# An antibody Fv against a DUF1292 domain-containing protein

Target, from a Halanaerobiaceae bacterium: MANEGTFWIDEEEGLLIIRDMDGVEDQFVIEDELFIDDNRYLILIPEESIDDAEAEAFVLKIINDQDEEVLTVIDDEEEFQMVKENYESLP

Starting Fv: VH: QVQLQQPGAEVVKPGASVRLSCKASGYNVPLSFMNWVKQRPGQGLEWIGNIFPLLNLINHNEKFKSKATLTADTSSSTAYMQLSSLTSDDSAVYYCARQFGYYDRLDYWGQGTTLTVSS VL: DVQMTQSPASLSVSVGETVTITCRASENFFFNFAWYQQKQGKSPQLLVYANDVREAGVPSRFSGSGSGTQYSLKINSLQSEDFGSYYCQHSYNNRLTFGSGTKLEIK

In silico complex, binder last:
Amino acid sequence: MANEGTFWIDEEEGLLIIRDMDGVEDQFVIEDELFIDDNRYLILIPEESIDDAEAEAFVLKIINDQDEEVLTVIDDEEEFQMVKENYESLP
Amino acid sequence: QVQLQQPGAEVVKPGASVRLSCKASGYNVPLSFMNWVKQRPGQGLEWIGNIFPLLNLINHNEKFKSKATLTADTSSSTAYMQLSSLTSDDSAVYYCARQFGYYDRLDYWGQGTTLTVSS
Amino acid sequence: DVQMTQSPASLSVSVGETVTITCRASENFFFNFAWYQQKQGKSPQLLVYANDVREAGVPSRFSGSGSGTQYSLKINSLQSEDFGSYYCQHSYNNRLTFGSGTKLEIK
């Protein structure tokens, strides 16, 4: 098992919060959400970089794995290009 | 400026374990895969595996799955690779390299740690 | 598993000549190829990624090309500083594989 933390979305603040096994939290501003087929994609900027005009967004996806939501990365070129066409700041 | 700092050399005995380190700076370390690459003397490059620190996502070359254990400490921006049950075949230079973007390119490399497994 | 065949294994050429190094993968799943140069005693350095995109600072005499299962690195008008070893690398699903390498020796 590679993912041993938890995450949740604070919809009122527009944040993704990731908590590791030691209870340390990282926060990311959700710039956008995409729902494509059964996958949910979050376009993210680290909260500490929100005022940096040169900050680059990155994408994580949420998938369902046996009734549990799991954060992961896009690992397919076609999938990435589909997401990138909807968000110009992705590298 | 992106930098990956590795110790220059390690000497260990057969049958032991060693933990190699790669201290990263100059970029958002948890948001990029860190890769490990083996090069035996006079030989080519061999990918060992990578880790995405934010999510603790780990991929291995199957050849190394039981040999190498990958971890990262985001608070110190350091990636680690532990090599177990060392033999002379493990004597090599081990590089860490940052993976940037979707295209899985290794744009910055450490200088490598030369591991010598010797009686 | 994806197998990589890189050719030639070694090559001896003169300054000013044009060199082509080829990698072939055993399977085609929209691979992303990169090319690396490694000089004696140094870490590898990225030359080309995404099949044909030159990394910043890499001279224009280096170019990548290819599609499907066959990819090439071309070096036009070889310079004395280009000797060393060259490796292709493919990636698929965040897993990487290197080619066997090409040693380029300057006459």

The site on the target combines hydrophobic residues (I18, F28, F58, L60, L71, V73) with an acidic stretch, D75 to E78, followed by F80, Q81 and K84. Numbering is sequential along each chain, with no antibody scheme, and binder residues are marked heavy-chain or light-chain.

All structures and binding outcomes here come from computation, not measurement. Each round alters the template, the best design so far, which is replaced only when a variant beats it.

## CDR-H2 and CDR-H3

Q: In round 1, heavy-chain L55 rests against target L71 and T72, while heavy-chain I58 has no steady contact. Do L55->I and I58->P make the binder stickier?

A: No, far less sticky in the prediction, with no reliable pose. Proline may distort the loop's backbone, but this round cannot separate the two substitutions.

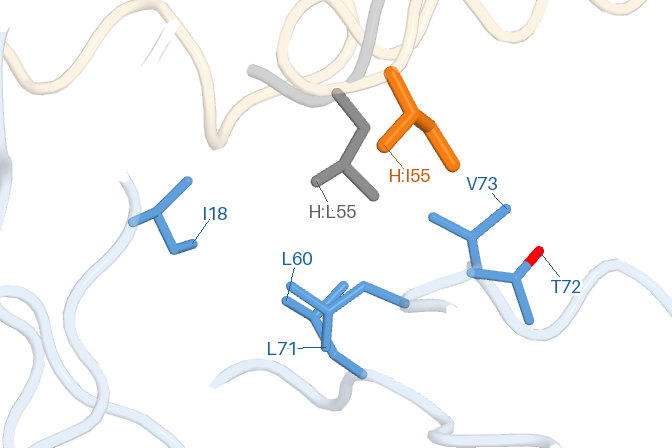
Heavy-chain L55->I near target L60, L71 and T72, with the old side chain gray, the new one orange and target residues blue. Here and below, any dashes link polar atoms that lie close in one sampled model; the discussion ignores those that don't recur across predictions.

Q: Judge round 2's variant, heavy-chain F52->R, replacing a ring that sits on target V73. Does predicted binding drop?

A: Yes, steeply, and again no trustworthy pose emerges. A charged side chain probably suits this hydrophobic spot poorly, however acidic the target is elsewhere.

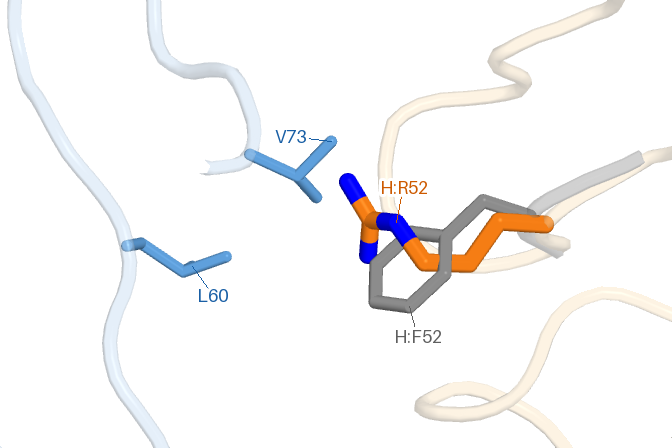
Heavy-chain F52->R, laid onto the earlier pose, with target L60 and V73.

Q: Heavy-chain L57 touches target V73, and heavy-chain Y103 hydrogen-bonds to target Q81. Might round 3's L57->I and Y103->E weaken binding?

A: Not weaker; stronger, in the prediction, and the pair becomes the template. Heavy-chain I57 covers target T72 as well as V73, heavy-chain L55 reaches target L60, and heavy-chain Y102 moves its hydrogen bond from the backbone of target E77 to that of V59. Broader packing may outweigh the new glutamate's awkward closeness to target E77, though neither substitution is tested alone.

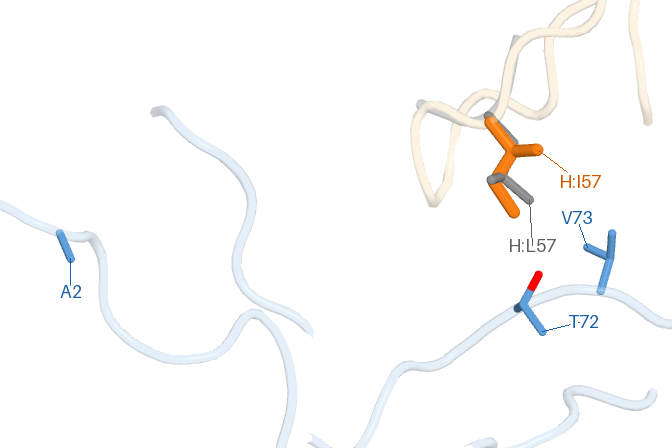
Heavy-chain L57->I with target A2, T72 and V73.

Q: Heavy-chain Y102 now bonds to the target's V59 backbone and lies against I74 and F80. Suppose round 4 swaps in Y102->Q. Is that an upgrade?

A: Yes, a predicted upgrade, which is carried forward. Glutamine keeps the hydrogen bond and packs against target V59 and F80. Heavy-chain E103 gains a salt bridge to target K84, and light-chain N94 bonds to target D75, although light-chain N93 loses a backbone bond there. The slimmer side chain may let its neighbours settle better.

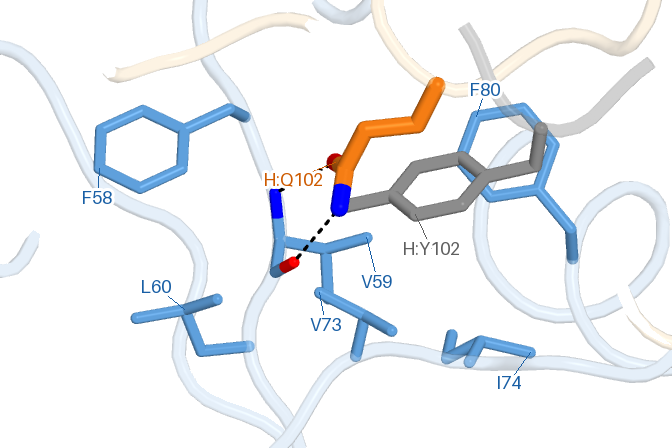
Heavy-chain Y102->Q with target V59, I74 and F80.

Q: What verdict does round 5 get for heavy-chain Q102->N and E103->S, where the old residues hold target V59, F80 and K84?

A: Unfavourable; modelled binding goes down. Asparagine keeps the backbone bond but no longer packs on target V59, and serine makes no steady contact, so the salt bridge disappears. Lost reach, lost charge or both could be responsible.

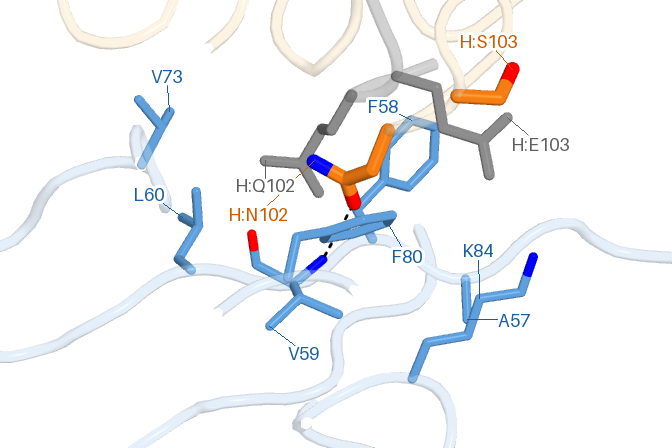
Heavy-chain Q102->N and E103->S with target V59, F80 and K84.

## The tip of CDR-H2

Q: Heavy-chain L54 contacts target I18, F28 and F58, and heavy-chain L55 contacts target L60, L71 and T72. With L54->F and L55->V, is round 6 stronger or weaker than the template?

A: Weaker, by prediction. The pose shifts, the phenylalanine lies against target G5, I18 and L71, and the valine only grazes the surface. Enlarging one side chain while shortening the other seems to spoil the fit.

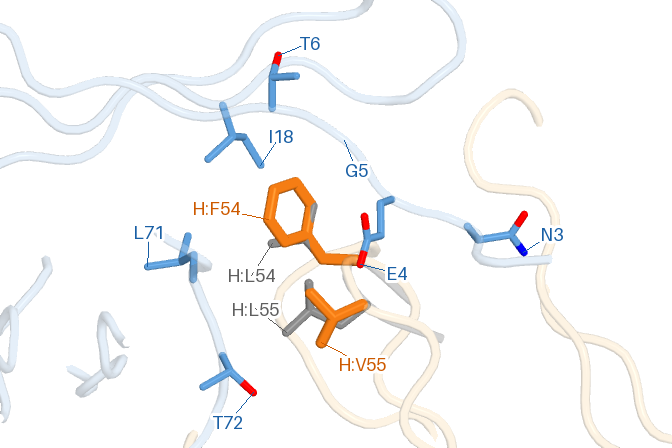
Heavy-chain L54->F and L55->V near target G5, I18 and L71, with the old binder laid onto the new pose.

Q: Round 7 tries heavy-chain L55->H alone, at the same contact with target L60, L71 and T72. Is the binder stickier?

A: No, it is predicted to be less sticky. Histidine bonds to the target's L71 backbone and touches V70 and T72, but the pose moves and heavy-chain I57 loses target T72 and V73. The new hydrogen bond apparently does not repay the disturbed hydrophobic packing.

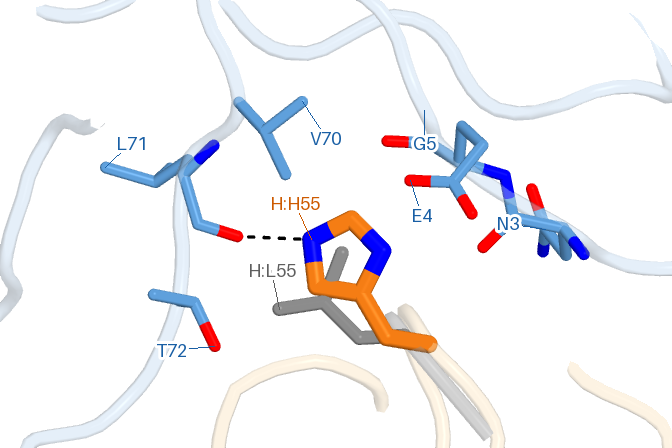
Heavy-chain L55->H near target V70, L71 and T72, with the old binder laid onto the new pose.

## The acidic stretch and the hydrophobic patch

Q: Heavy-chain D104 sits near the like charge of target E77, and light-chain F30 leans on target E78. Judge round 8, heavy-chain D104->K with light-chain F30->K: does binding drop?

A: No, it holds steady in the model. The heavy-chain lysine bonds to the backbone of target D75, and the light-chain lysine forms a salt bridge with target E78. Exposed charge pairs compete with water, which may explain why they bring no net gain.

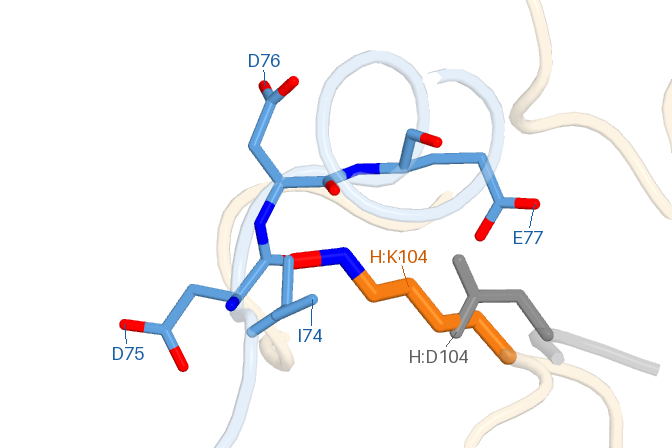
Heavy-chain D104->K with target D75, D76 and E77.

Q: Round 9 pairs heavy-chain L55->I, at target L60, L71 and T72, with light-chain F30->Y, at target E78. Might this be a weaker binder?

A: Not weaker, just equivalent in prediction. Isoleucine keeps target L71 and T72 but loses L60, while tyrosine adds target E77. Since isoleucine is tolerated here, proline becomes the likelier cause of round 1's result.

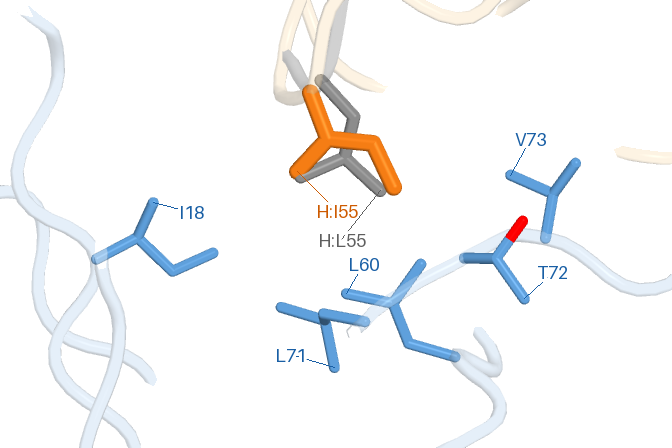
Heavy-chain L55->I with target L60, L71 and T72.

Q: Heavy-chain I57 spans target T72 and V73, and light-chain F30 meets target E78. Would round 10's heavy-chain I57->V and light-chain F30->W be an upgrade?

A: No, a predicted downgrade. Valine keeps only target V73, and tryptophan still touches just target E78. The missing T72 contact is a plausible cause, though the bulkier ring could contribute.

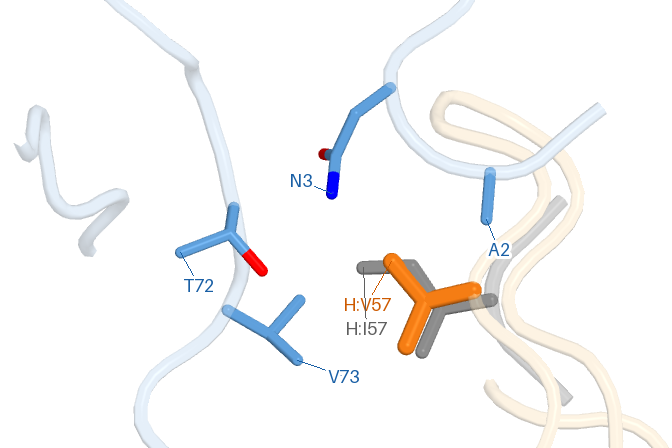
Heavy-chain I57->V with target T72 and V73.

Q: Heavy-chain L31 lies on target P46 and F58, and heavy-chain D104 remains close to target E77. What is the verdict on round 11's L31->I and D104->T?

A: Favourable; computed binding goes up, and both join the template. Isoleucine keeps only target F58, and threonine just brushes target E77. Relief of charge repulsion may help, but round 8 also removed that aspartate without a net gain, so the contacts leave the cause unsettled.

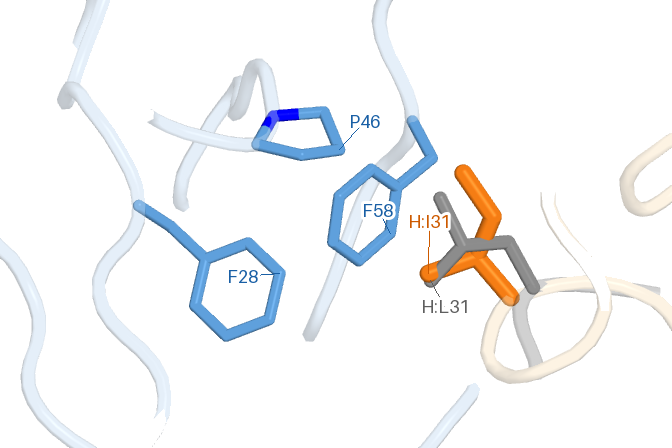
Heavy-chain L31->I with target F28, P46 and F58.

## The rim and the central contacts

Q: Light-chain F30 rests on target E78, and light-chain F31 skims target Q81. Is round 12, with F30->Y and F31->T, stronger or weaker?

A: Neither; it is predicted to be on par. Tyrosine spreads across target E77, E78 and Q81, while threonine hardly meets E77. Extra contact along this polar edge seems to count for little.

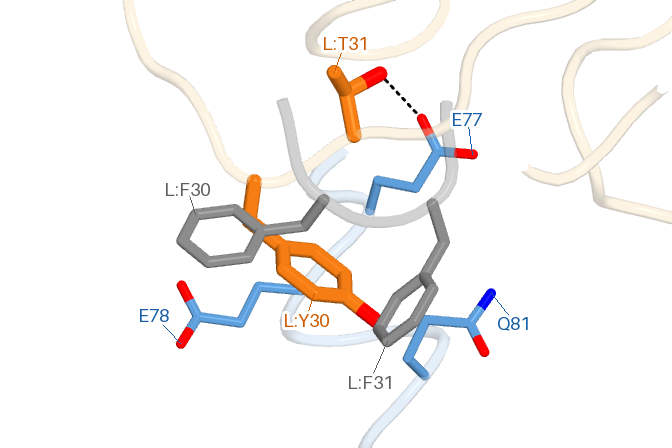
Light-chain F30->Y and F31->T with target E77, E78 and Q81.

Q: Heavy-chain I58 grazes target M1, and heavy-chain F100 grazes target E56. Do I58->F and F100->Y make round 13 stickier?

A: No, about equally sticky in the model. The new phenylalanine rests on target A2, and the tyrosine still scarcely reaches target E56. Both positions appear peripheral.

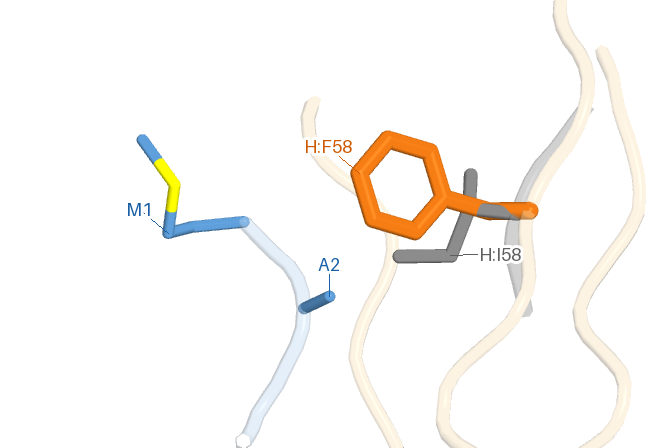
Heavy-chain I58->F with target M1 and A2.

Q: Heavy-chain L54 covers target I18, F28 and F58, while light-chain S91 brushes target E77. Judge round 14, heavy-chain L54->I with light-chain S91->T: does binding drop?

A: No, predicted binding holds. The isoleucine meets target I18 and D26, and the threonine stays marginal. Heavy-chain I31 picks up target F28 and heavy-chain L55 picks up target I18, so the neighbours probably compensate.

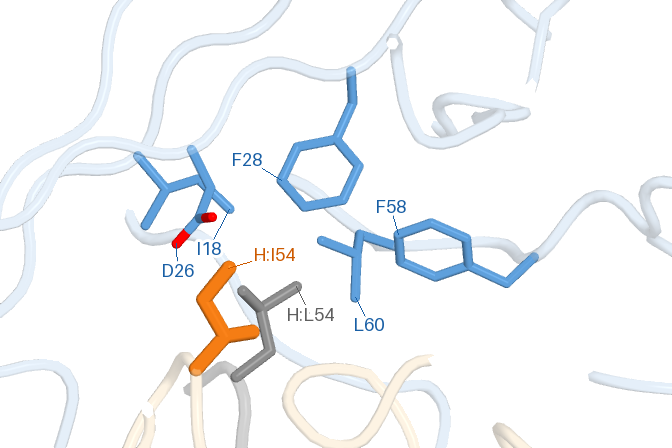
Heavy-chain L54->I with target I18, D26, F28 and F58.

Q: Heavy-chain F52 now sits against target L60 and V73. Might round 15's F52->I weaken binding?

A: Yes, the prediction is a weaker binder. Isoleucine scarcely reaches target V73, and heavy-chain F33, L54 and L55 each lose a contact. New hydrogen bonds from heavy-chain N28 to target D26 and E48 do not make up for it. Hydrophobicity alone seems insufficient without the ring's size and shape.

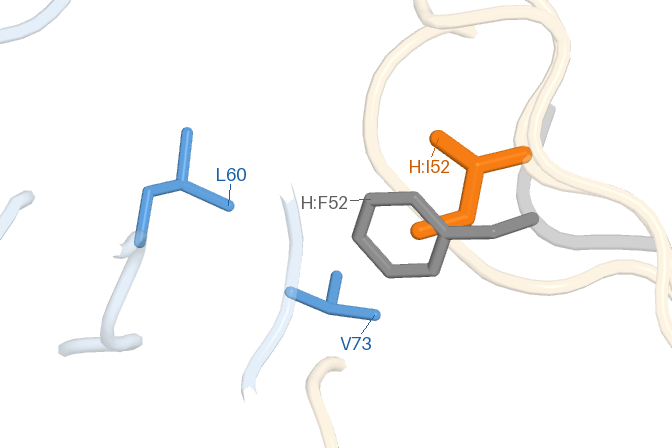
Heavy-chain F52->I with target L60 and V73.

Q: Heavy-chain N28 lightly touches target P46, E48 and S49, and heavy-chain F100 lightly touches target E56. Would round 16's N28->T and F100->Y be an upgrade?

A: No, more of a wash, as computed. Threonine grazes target P46, and this time tyrosine hydrogen-bonds to target E56. A bond at the rim may be worth little more than the bonds to water it replaces.

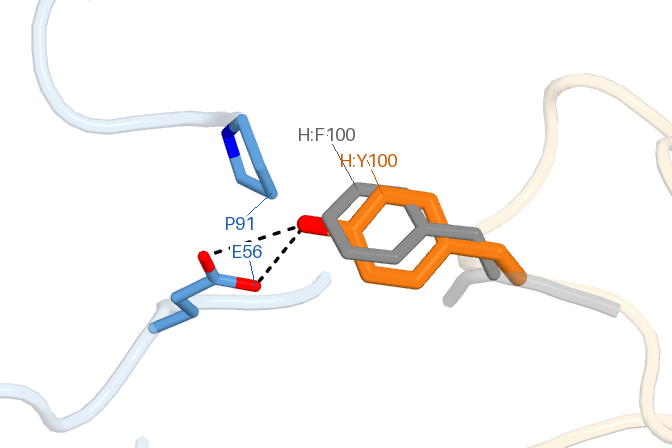
Heavy-chain F100->Y with target E56 and P91.

Q: Light-chain S91 skims target E77, while light-chain N93 packs against target D75 and has a backbone hydrogen bond with E77. What verdict goes to round 17's S91->G and N93->K?

A: Unfavourable; expected binding goes down. Lysine stays against target D75 and makes a backbone bond there, but no salt bridge. The bond to target E77 goes, as does the one from light-chain N94 to target D75. A disturbed network may be the cause, perhaps with added flexibility from glycine.

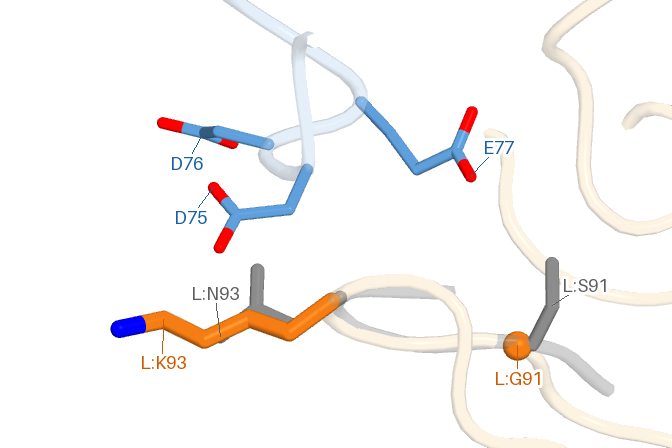
Light-chain N93->K and S91->G with target D75, D76 and E77.

Q: Heavy-chain F52 contacts target L60 and V73, and heavy-chain I58 brushes target M1. With F52->H and I58->L, is round 18 stronger or weaker?

A: Much weaker, by prediction. Histidine hardly touches target V73, leucine has no steady partner, and heavy-chain L54 and L55 lose target F58 and L60 respectively. Given rounds 2 and 15, the smaller, more polar ring is the main suspect.

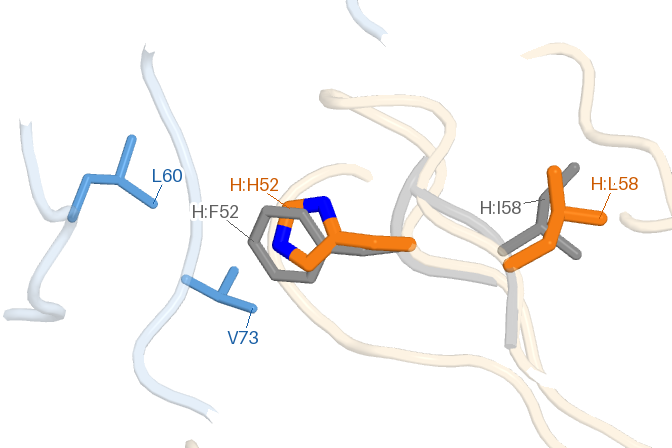
Heavy-chain F52->H and I58->L with target L60 and V73.

## What this target wants

The best design comes from round 11 and carries heavy-chain L31->I, L57->I, Y102->Q, Y103->E and D104->T. Its interface is modelled with confidence, and its predicted binding is far better than at the start.

Final Fv: VH: QVQLQQPGAEVVKPGASVRLSCKASGYNVPISFMNWVKQRPGQGLEWIGNIFPLLNIINHNEKFKSKATLTADTSSSTAYMQLSSLTSDDSAVYYCARQFGQETRLDYWGQGTTLTVSS VL: DVQMTQSPASLSVSVGETVTITCRASENFFFNFAWYQQKQGKSPQLLVYANDVREAGVPSRFSGSGSGTQYSLKINSLQSEDFGSYYCQHSYNNRLTFGSGTKLEIK

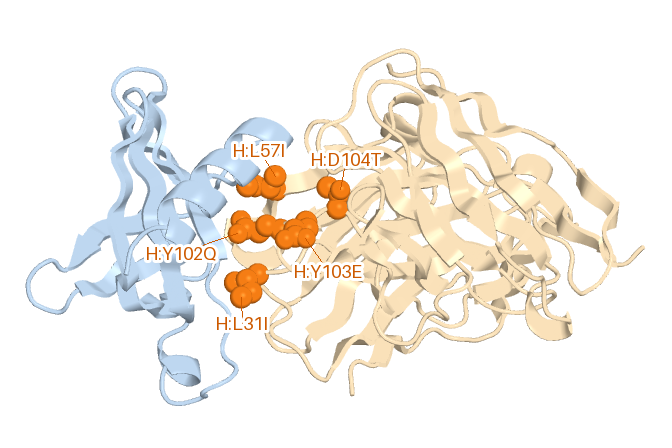
The final complex, with the target pale blue, the binder pale orange and side chains that differ from the start as orange spheres.

The predictions favor a hydrophobic centre, with heavy-chain F52 on target L60 and V73, heavy-chain I57 across target T72 and V73, and heavy-chain I31 on target F58. Leucine suits heavy-chain 54 and 55, with isoleucine tolerated at either.

Beside that centre, they favor polar side chains with enough reach: heavy-chain Q102 for the target's V59 backbone and heavy-chain E103 for target K84. Neutral heavy-chain T104 and light-chain N93 and N94 suit the acidic stretch. Light-chain 30 and heavy-chain 28 and 100 appear more forgiving.

The predictions argue against replacing heavy-chain F52 or putting histidine at heavy-chain 55. Judging from paired substitutions, they also disfavor proline at heavy-chain 58 and shorter side chains at heavy-chain 55, 57, 102 and 103. Although the target is acidic, no variant with an added positive charge improves predicted binding.